# Mutating a nanobody against an HPr domain-containing protein

A protein surface that mixes charged and nonpolar groups poses a problem: a binder must cover the nonpolar patches without burying a charge that has no partner. The site considered here, on an HPr domain-containing protein from a Candidatus Firestonebacteria bacterium, is such a surface, formed from helices and the neighbouring strand and loops. All structures and outcomes below come from a predictive model rather than from measurement, and real binding may differ.

Target sequence: MLSQEITIVNRLGLHARAAAQLVRMANEYPCDIHLDKDGQVSNAKSVMEVLMLGATAGTSIKVSADGEKEDEALKAIVALFDARFHELE

Starting nanobody: EVQLVESGGGLVQAGGSLRLSCAASGFTVSSLVMYWYRQAPGKEREWVAAIPVSLPNRYADSVKGRFTISRDNSKNTVYLQMNSLKPEDTAVYYCNVLKLRGPYGASNYWGQGTQVTVSS

Here is the predicted structure of the unmutated complex.
């Protein structure tokens, strides 16, 4: 299992469009992927669970990947956050 | 096409320093997360450092305080400054970039690697 703590940098946070991108990317990988916000753990492959996390800009979350291709999965998810989910801000 | 070319490896005594370079083409180094990995003989490739676009730089615990990742956008190049080198740092060092392909995928690109050998 690999994990990384990140701070959400896109202005709107994990709103519907960002959550959809995250879930679609996560579903490309066979491993388990989770987001942890202050002990609230969400399955990154479920759009409803990601939206219910309520994560906004400036929030710190821990992304984890466990299983086959976990390094690739973690890197891809972090890359989406780092790219601000392709939003201008 | 994406290409990564590492250089700057060599033989160095313990306690010494080296600066590795990764010259990139086919993309702008400022626009994507760039990574350094290493692989010692008989071991799996391991992550060493990352320089994201928007997020803070990160380092493996084994190199924190000794290694520094940086980039020079004018030369489209990423660096790894390695100080206080130890024999356990002996490895082939690889530059890596992950390029997003929209919401459905990502592609990894690797350089050929550069050998770093730290003698005691």
């Amino acid at each position: 299992m690999l994990s990384q703590e990140i701070t959400i940098v896109n202005r709107l946070g994990l709103h519907a469009r960002a959550a959809a991108q995250l879930v679609r990317m996560a579903n490309e990988y066979p491993c388990d992927i989770h987001l942890d916000k202050d002990g609230q753990v969400s399955n990154a492959k479920s759009v409803m669970e990601v939206l219910m996390l309520g994560a906004t800009a400036g929030t710190s979350i821990k992304v984890s990947a466990d299983g086959e291709k976990e390094d690739e999965a973690l890197k891809a998810i972090v890359a989406l956050f780092d790219a601000r989910f392709h939003e201008l801000e | 096409e994406v290409q990564l070319v590492e250089s700057g490896g060599g033989l160095v005594q313990a306690g010494g320093s080296l600066r590795l370079s990764c010259a990139a083409s086919g993309f702008t180094v400022s626009s994507l997360v760039m990574y350094w990995y290493r692989q010692a003989p008989g071991k799996e490739r391991e992550w060493v450092a990352a320089i994201p676009v928007s997020l803070p730089n990160r380092y493996a615990d084994s190199v924190k305080g000794r290694f520094t990742i940086s980039r020079d956008n004018s030369k489209n190049t990423v660096y790894l400054q390695m100080n206080s080198l130890k024999p356990e740092d002996t490895a082939v060092y690889y530059c890596n970039v992950l390029k997003l392909r929209g919401p459905y995928g990502a592609s990894n690109y690797w350089g050929q690697g550069t050998q770093v050998t730290v003698s005691s």

Residues are numbered sequentially along each chain, not by an antibody scheme. At the start, the nanobody's CDR2 loop lies against the target's Asp82 and a nearby strand. CDR1, CDR3 and framework Tyr37 surround the target's Lys75, and CDR3 reaches on to Gln21 and Arg24. Every mutation is in the nanobody, and each trial is compared with the baseline, the best design so far.

1. L100D + G102D + Y104N alters CDR3, where Leu100 rests on the target's Ala79, Leu80 and His86, Gly102 grazes His86, and Tyr104 hydrogen bonds to Arg24. The variant is predicted to be a much worse binder, and the baseline stays. No reliable complex emerges, so new contacts cannot be read. Placing a carboxylate on a largely nonpolar patch is one plausible cost.

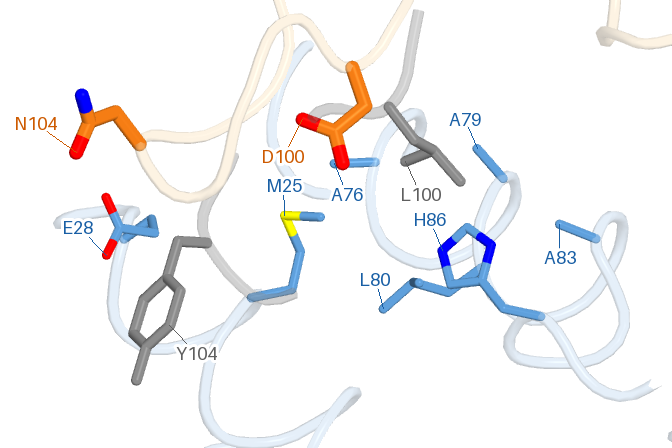
L100D and Y104N on the baseline pose near target Ala79, Leu80 and His86, with old side chains gray, new ones orange and target residues blue. Throughout, dashed lines are the polar contacts of just the one model drawn; a bond that most other predictions lack is treated as absent in the text.

2. P52R + V53R + L55H alters CDR2. Pro52 lightly touches the target's Asp82, the backbones of Val53 and Leu55 hydrogen bond to it, and Leu55 also contacts Ile6. Predicted binding after these mutations is much weaker, with no dependable placement of the nanobody. Arginine might seem a natural partner for aspartate, but Asp82 is already held by the backbone, and bulky substitutions may distort that arrangement.

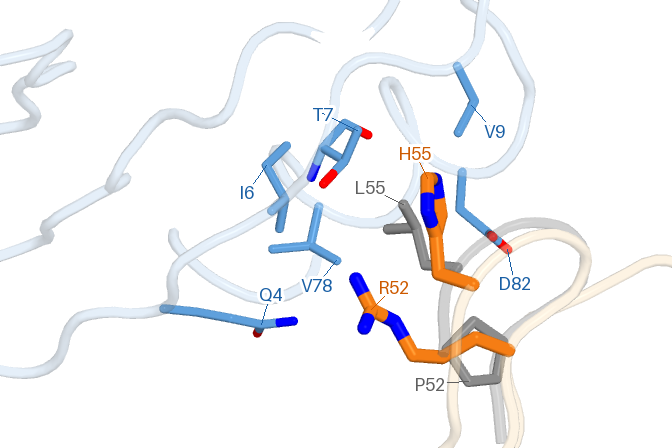
L55H and P52R on the baseline pose, near target Ile6, Val9 and Asp82.

3. V33A + Y35H + R58K + Y104R spans all three CDRs. Val33 contacts the target's Ala79 and Asp82, Tyr35 lies against Lys75, and Arg58 and Tyr104 hydrogen bond to Gln4 and Arg24 respectively. The computed verdict is a severely impaired binder, whose position is uncertain. Lost packing in CDR1 and repulsion between the new arginine and the target's Arg24 are both possible causes.

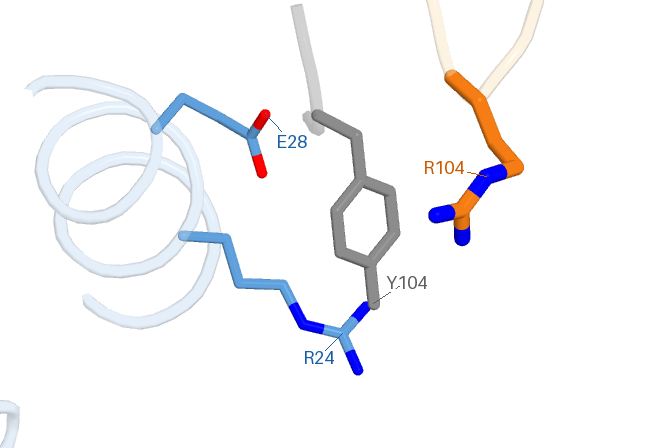
Y104R on the baseline pose, beside target Arg24 and Glu28.

4. L55Q + G105S replaces Leu55, which contacts the target's Ile6 and Asp82, and Gly105, which brushes Met25. The model suggests a worse binder, and the baseline stays. Gln55 keeps the backbone bond to Asp82 and adds a hydrogen bond to the backbone of target Thr7, while Ser105 still only skims Met25. Val53 settles against Asp82, but Tyr37 loses its packing against Asp71 and Lys75, and Leu100 leaves His86. These distant losses may outweigh the new bond.

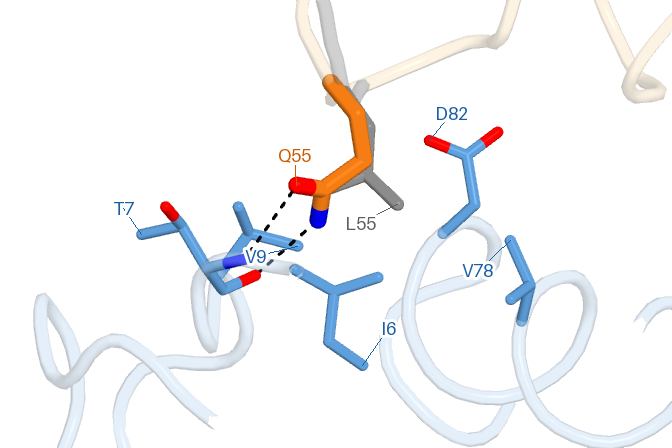
L55Q near target Ile6, Thr7 and Asp82.

5. L55Q + L98V + G105S + N108D repeats that pair with two more CDR3 mutations. Leu98 contacts the target's Lys75 and Ala76, and Asn108 hydrogen bonds to Lys75. Binding is predicted to be stronger, and this variant becomes the baseline. Asp108 forms a salt bridge with Lys75, Val98 contacts Lys75 and Ala79, and the nanobody's Ala106 now reaches Ala76. Gln55 again bonds to Thr7 and here also touches Ile6. Comparison with trial 4 credits L98V and N108D jointly. The charge pair is an attractive explanation, although the smaller valine may also let the loop settle closer.

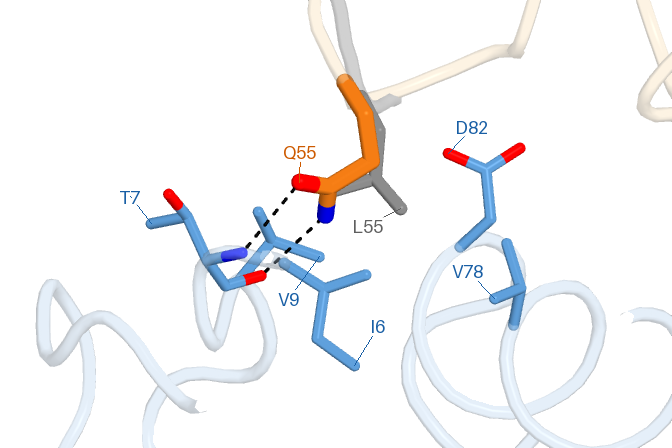
L55Q near target Ile6, Thr7 and Asp82.

6. L100R + P103S + Y104M changes Leu100, now against the target's Ala79 and His86, Pro103, against Gln21, and Tyr104, against Gln21 and Arg24. The modelled verdict is a greatly impaired binder, without a trustworthy complex. Arginine, like aspartate earlier, may suit the nonpolar patch poorly, and removing proline could loosen the loop.

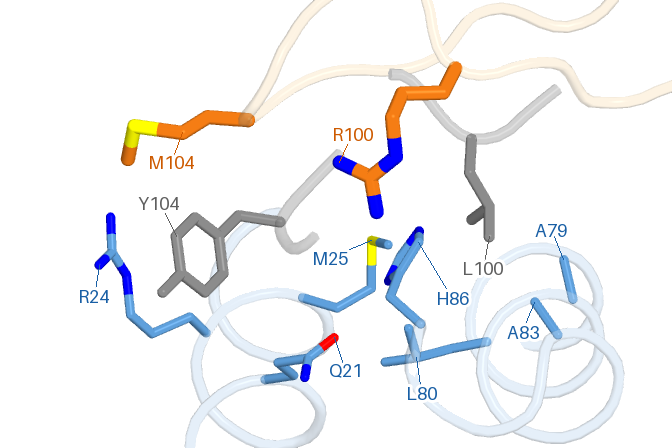
Y104M and L100R on the baseline pose, near target Gln21, Arg24, Ala79 and His86.

7. S31N + S54N + S107A replaces three serines. Ser31 and Ser107 have no steady target contact, whereas Ser54 touches the target's Val9 and Asp82 and hydrogen bonds with Asp82. The prediction is a better binder, and all three mutations enter the baseline. Asn54 keeps those hydrogen bonds and the Val9 contact, while Asn31 and Ala107 remain unengaged. The contacts do not explain the gain.

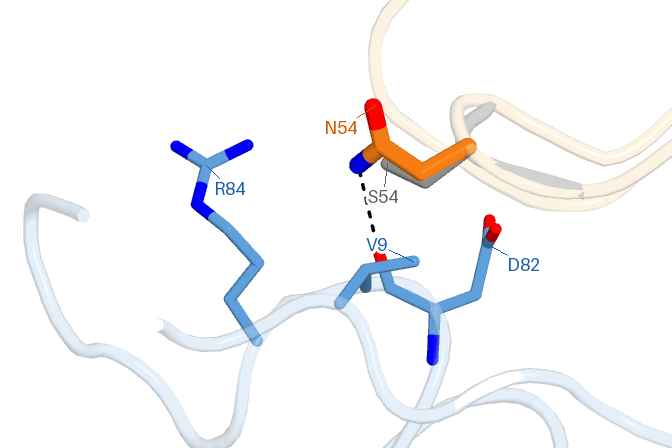
S54N near target Val9, Asp82 and Arg84.

8. P52E + Q55M + A106S + D108Y alters both CDR2 and CDR3. Pro52 grazes the target's Asp82, Gln55 contacts Ile6, Thr7 and Asp82, Ala106 touches Met25 and Ala76, and Asp108 pairs with Lys75. Expected binding is much weaker, and the model finds no convincing fit. Tyrosine cannot make the salt bridge, and a glutamate close to Asp82 may add repulsion.

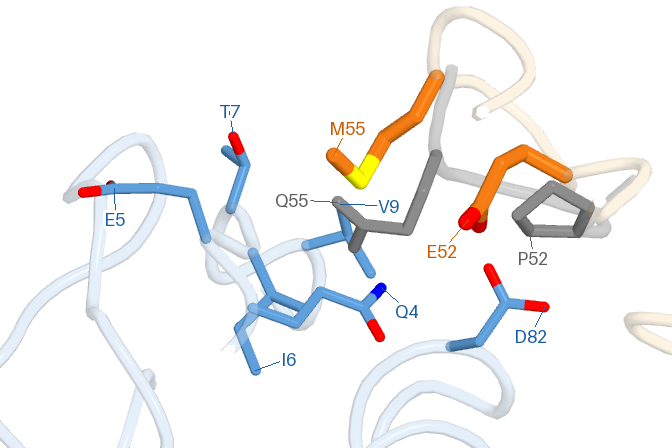
Q55M and P52E on the baseline pose, near target Ile6, Thr7 and Asp82.

9. P52K + V53I + N54R + Y104D changes three consecutive CDR2 residues at the target's Asp82, along with Tyr104, which lies against Gln21 and Arg24. The computed verdict is a strongly impaired binder with no settled orientation. The new charges look complementary to Asp82 and Arg24, but may not compensate for a disturbed CDR2 and a lost aromatic ring.

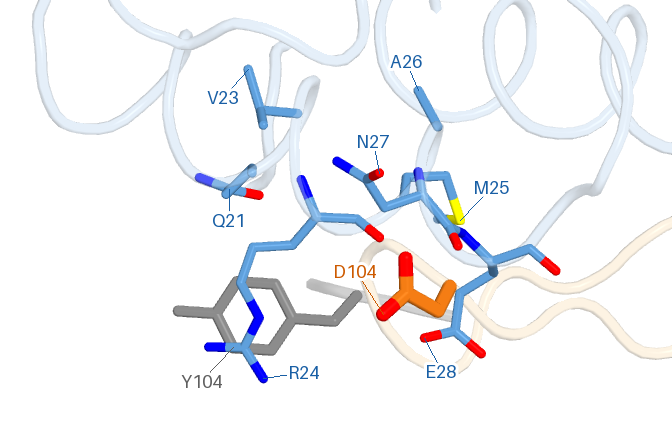
Y104D on the baseline pose, near target Gln21, Arg24 and Glu28.

10. Y35D + Q55F + L100F replaces Tyr35, against the target's Lys75, Gln55, bonded to Thr7 and Asp82, and Leu100, against Ala79 and His86. The variant is expected to be a far worse binder, and its placement is unreliable. Aspartate gives up the ring that lies against the lysine, and either phenylalanine may be too large for its site.

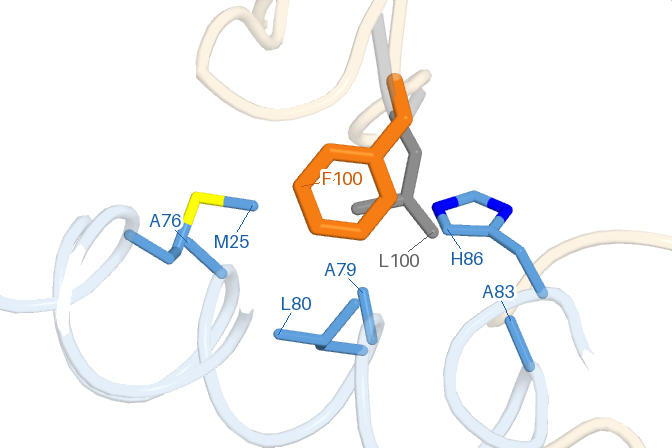
L100F on the baseline pose, near target Ala79, Leu80 and His86.

11. R58F + D108P replaces Arg58, which contacts the target's Gln4, and Asp108, the partner of Lys75. Predicted binding is much weaker. Phe58 touches Gln4 and Ile6, but Gln55 loses Ile6 and Pro108 makes no steady contact. The missing salt bridge is a likely cost, and proline may also strain the base of CDR3.

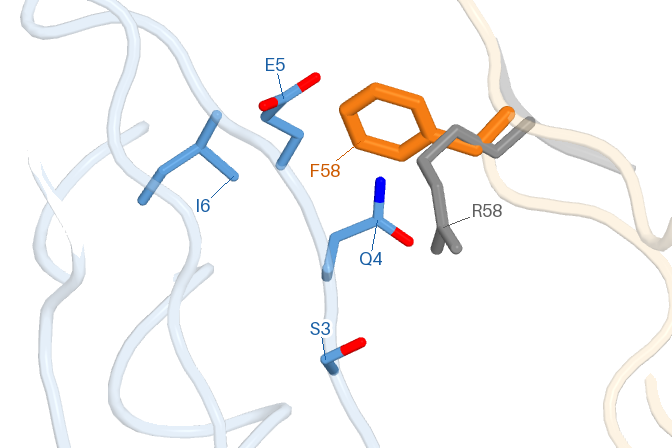
R58F near target Gln4 and Ile6.

12. Q55L + N57I restores leucine in place of Gln55, which contacts the target's Ile6, Thr7 and Asp82, and replaces Asn57, which has no steady contact. The modelled verdict is an improved binder, and it becomes the baseline. Leu55 gives up Ile6 and Thr7, rests on Val9 and keeps its backbone bond to Asp82. Asn54 leaves Val9 and hydrogen bonds to the target's Arg84. This exchange gives nonpolar and polar groups suitable partners, which may explain the gain, though Ile57 could act indirectly without touching the target.

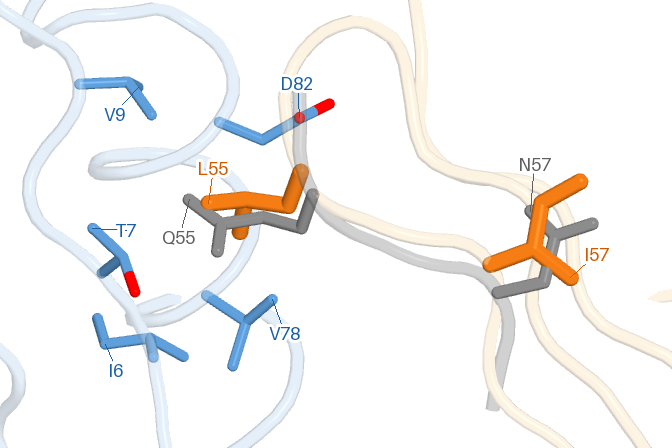
Q55L and N57I near target Ile6, Val9 and Asp82.

13. P52N + V53A + R58T changes Pro52 and Val53, both at the target's Asp82, and Arg58, hydrogen bonded to Gln4. The model points to a much worse binder. Asn52 presses against Asp82 and Ala53 keeps the backbone bond, but Thr58 scarcely reaches Gln4. Val33 and Leu55 regain contact with the target's Ala79 and Ile6 respectively. The lost Gln4 bond and a more flexible CDR2 may outweigh this extra packing.

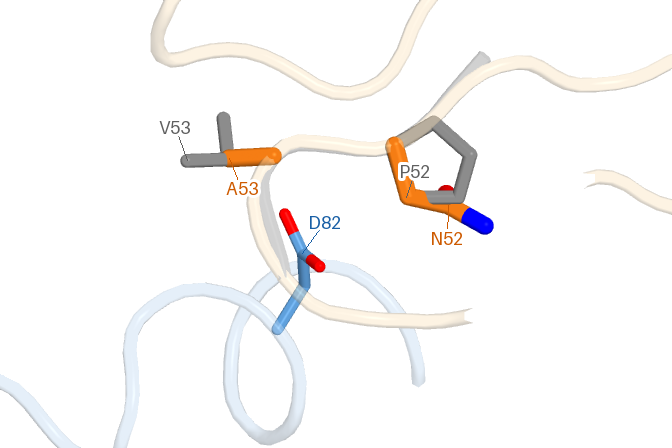
V53A and P52N beside target Asp82.

14. P52H + L55I + R58L again changes Pro52 and Arg58, at the target's Asp82 and Gln4, together with Leu55, against Val9 and Asp82. Computed binding is much weaker. His52 contacts Asp82, and Ile55 trades Val9 for Ile6 and Phe81. Leu58 touches Gln4 but cannot hydrogen bond through its side chain, and Ala106 loses the target's Met25. As in trial 13, losing the proline or the arginine may be responsible.

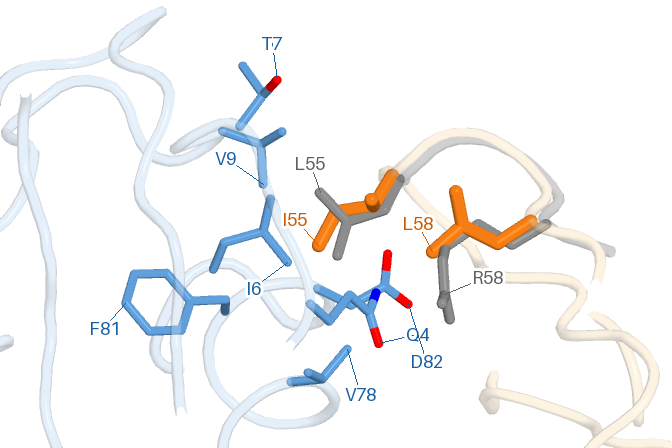
L55I and R58L near target Gln4, Ile6, Phe81 and Asp82.

15. Y35L + A106G trims Tyr35, against the target's Lys75, and Ala106, against Met25 and Ala76. The predicted verdict is a severely impaired binder that the model cannot place reliably. Both mutations remove packing surface, and glycine may also make CDR3 more mobile.

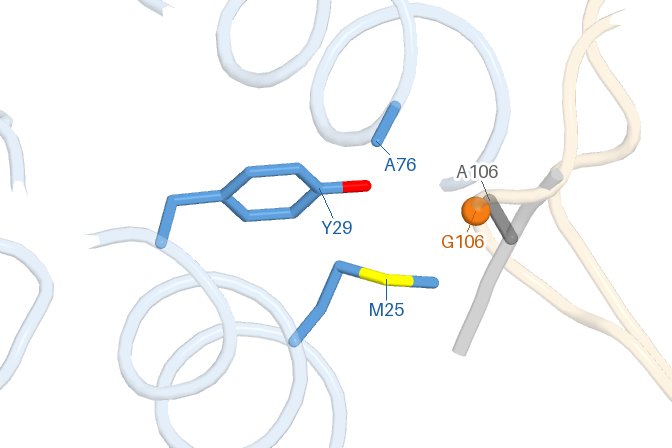
A106G on the baseline pose, near target Met25, Tyr29 and Ala76.

16. R58F + S105G replaces Arg58, bonded to the target's Gln4, and Ser105, which brushes Met25. The expectation is a worse binder. Phe58 touches Gln4 without the hydrogen bond, and Gly105 still grazes Met25. Pro103 and Ala106 lose the target's Gln21 and Met25 respectively, perhaps because the loop loosens. The decline is milder than in trial 11, consistent with a cost for D108P there, although the baselines differ.

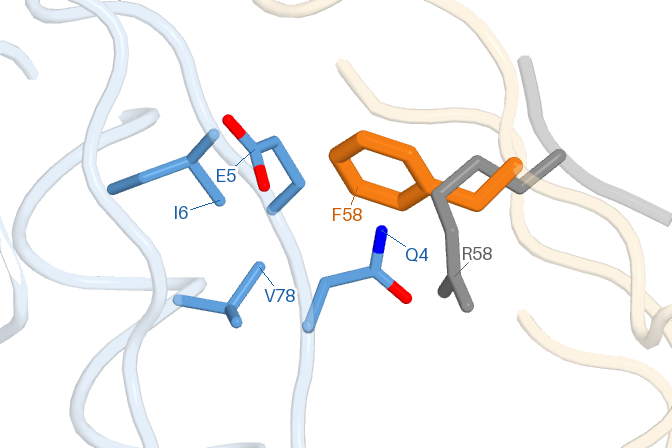
R58F near target Gln4 and Ile6.

17. V33F + L100Y + S105N enlarges Val33, against the target's Asp82, Leu100, against Ala79, and Ser105, near Met25. Binding is predicted to be much weaker, and no credible complex forms in the model. The aromatic rings may crowd the helix bearing Ala79 and Asp82.

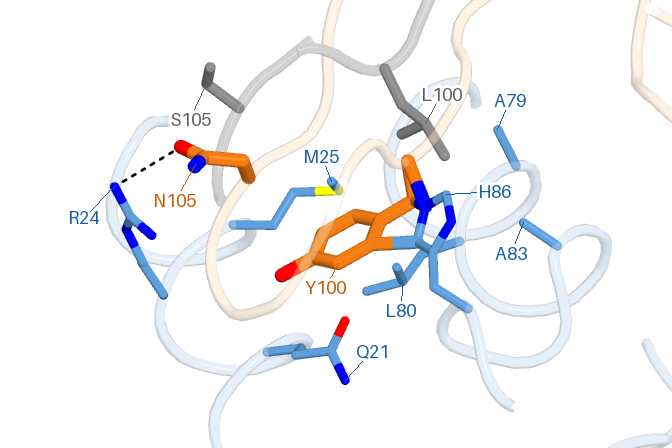
L100Y and S105N near target Met25, Ala79 and His86.

18. V33L + R58L + L100N + G102D changes residues that meet the target's Asp82, Gln4, Ala79 and, lightly, His86, in that order. The computed verdict is a greatly impaired binder of uncertain position. Losing the Gln4 bond and putting a polar amide against Ala79 could each contribute.

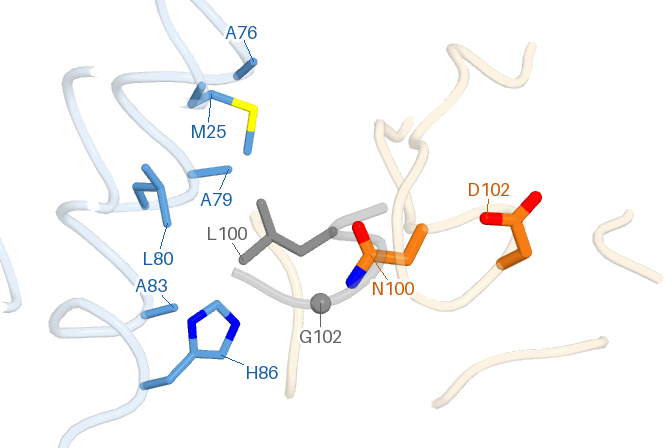
L100N and G102D on the baseline pose, near target Ala79, Leu80 and His86.

19. V33I + L55Q + R58N replaces Val33, against the target's Asp82, Leu55, against Val9 and Asp82, and Arg58, bonded to Gln4. The prediction is a worse binder, and the baseline stays. Ile33 adds contact with Val78 and Ala79, Gln55 recovers its Thr7 bond, and Leu100 touches His86 again. Asn58, however, hardly reaches Gln4. That loss, or the loss of leucine against Val9, may offset the added contacts.

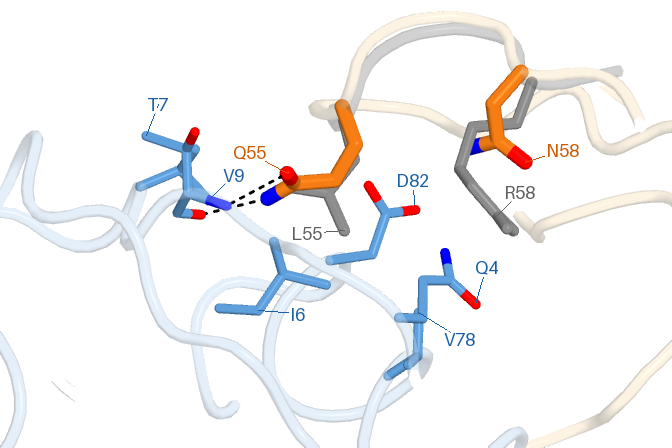
L55Q and R58N near target Gln4, Ile6, Thr7 and Asp82.

The best design is the trial 12 variant, which carries S31N + S54N + N57I + L98V + G105S + S107A + N108D. It is predicted to bind far better than the starting nanobody, and its interface is modelled with confidence.

Final nanobody: EVQLVESGGGLVQAGGSLRLSCAASGFTVSNLVMYWYRQAPGKEREWVAAIPVNLPIRYADSVKGRFTISRDNSKNTVYLQMNSLKPEDTAVYYCNVVKLRGPYSAADYWGQGTQVTVSS

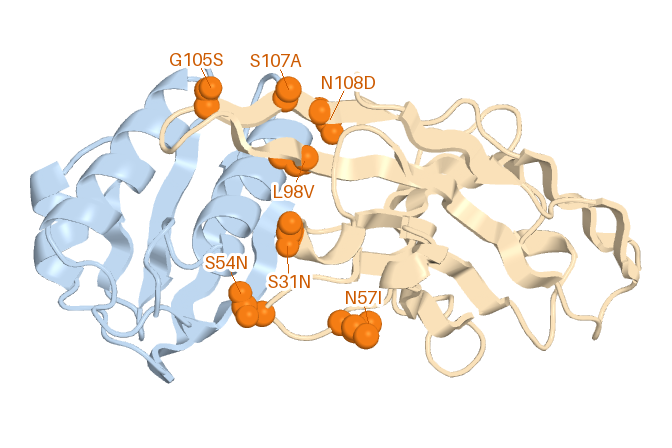
The final complex, with the target pale blue, the nanobody pale orange and side chains that differ from the start shown as orange spheres.

The predictions favor a binder that surrounds the target's Lys75 and Asp82 in different ways. Lys75 takes a carboxylate at nanobody position 108, even with target Glu72 close by, along with hydrogen bonds from Tyr37 and Asn96 and packing from Tyr35 and Val98. Asp82 takes backbone hydrogen bonds from positions 53 to 55, with Pro52 perhaps holding the loop in shape. Beside it, Asn54 bonds to the target's Arg84 and Leu55 covers Val9.

Elsewhere, the favored design has a long hydrogen bond donor, Arg58, for the target's Gln4, and an aromatic ring, Tyr104, against Gln21 and Arg24. Modest aliphatic side chains serve at 33, 100 and 106, meeting the target's Asp82, Ala79, and Met25 and Ala76 respectively. The predictions discourage charged residues at 52 to 54, polar or aromatic residues at 100, and replacement of Tyr35, Pro52, Arg58, Tyr104 or Asp108. Because every trial combines mutations, these preferences are inferred from patterns rather than established one position at a time.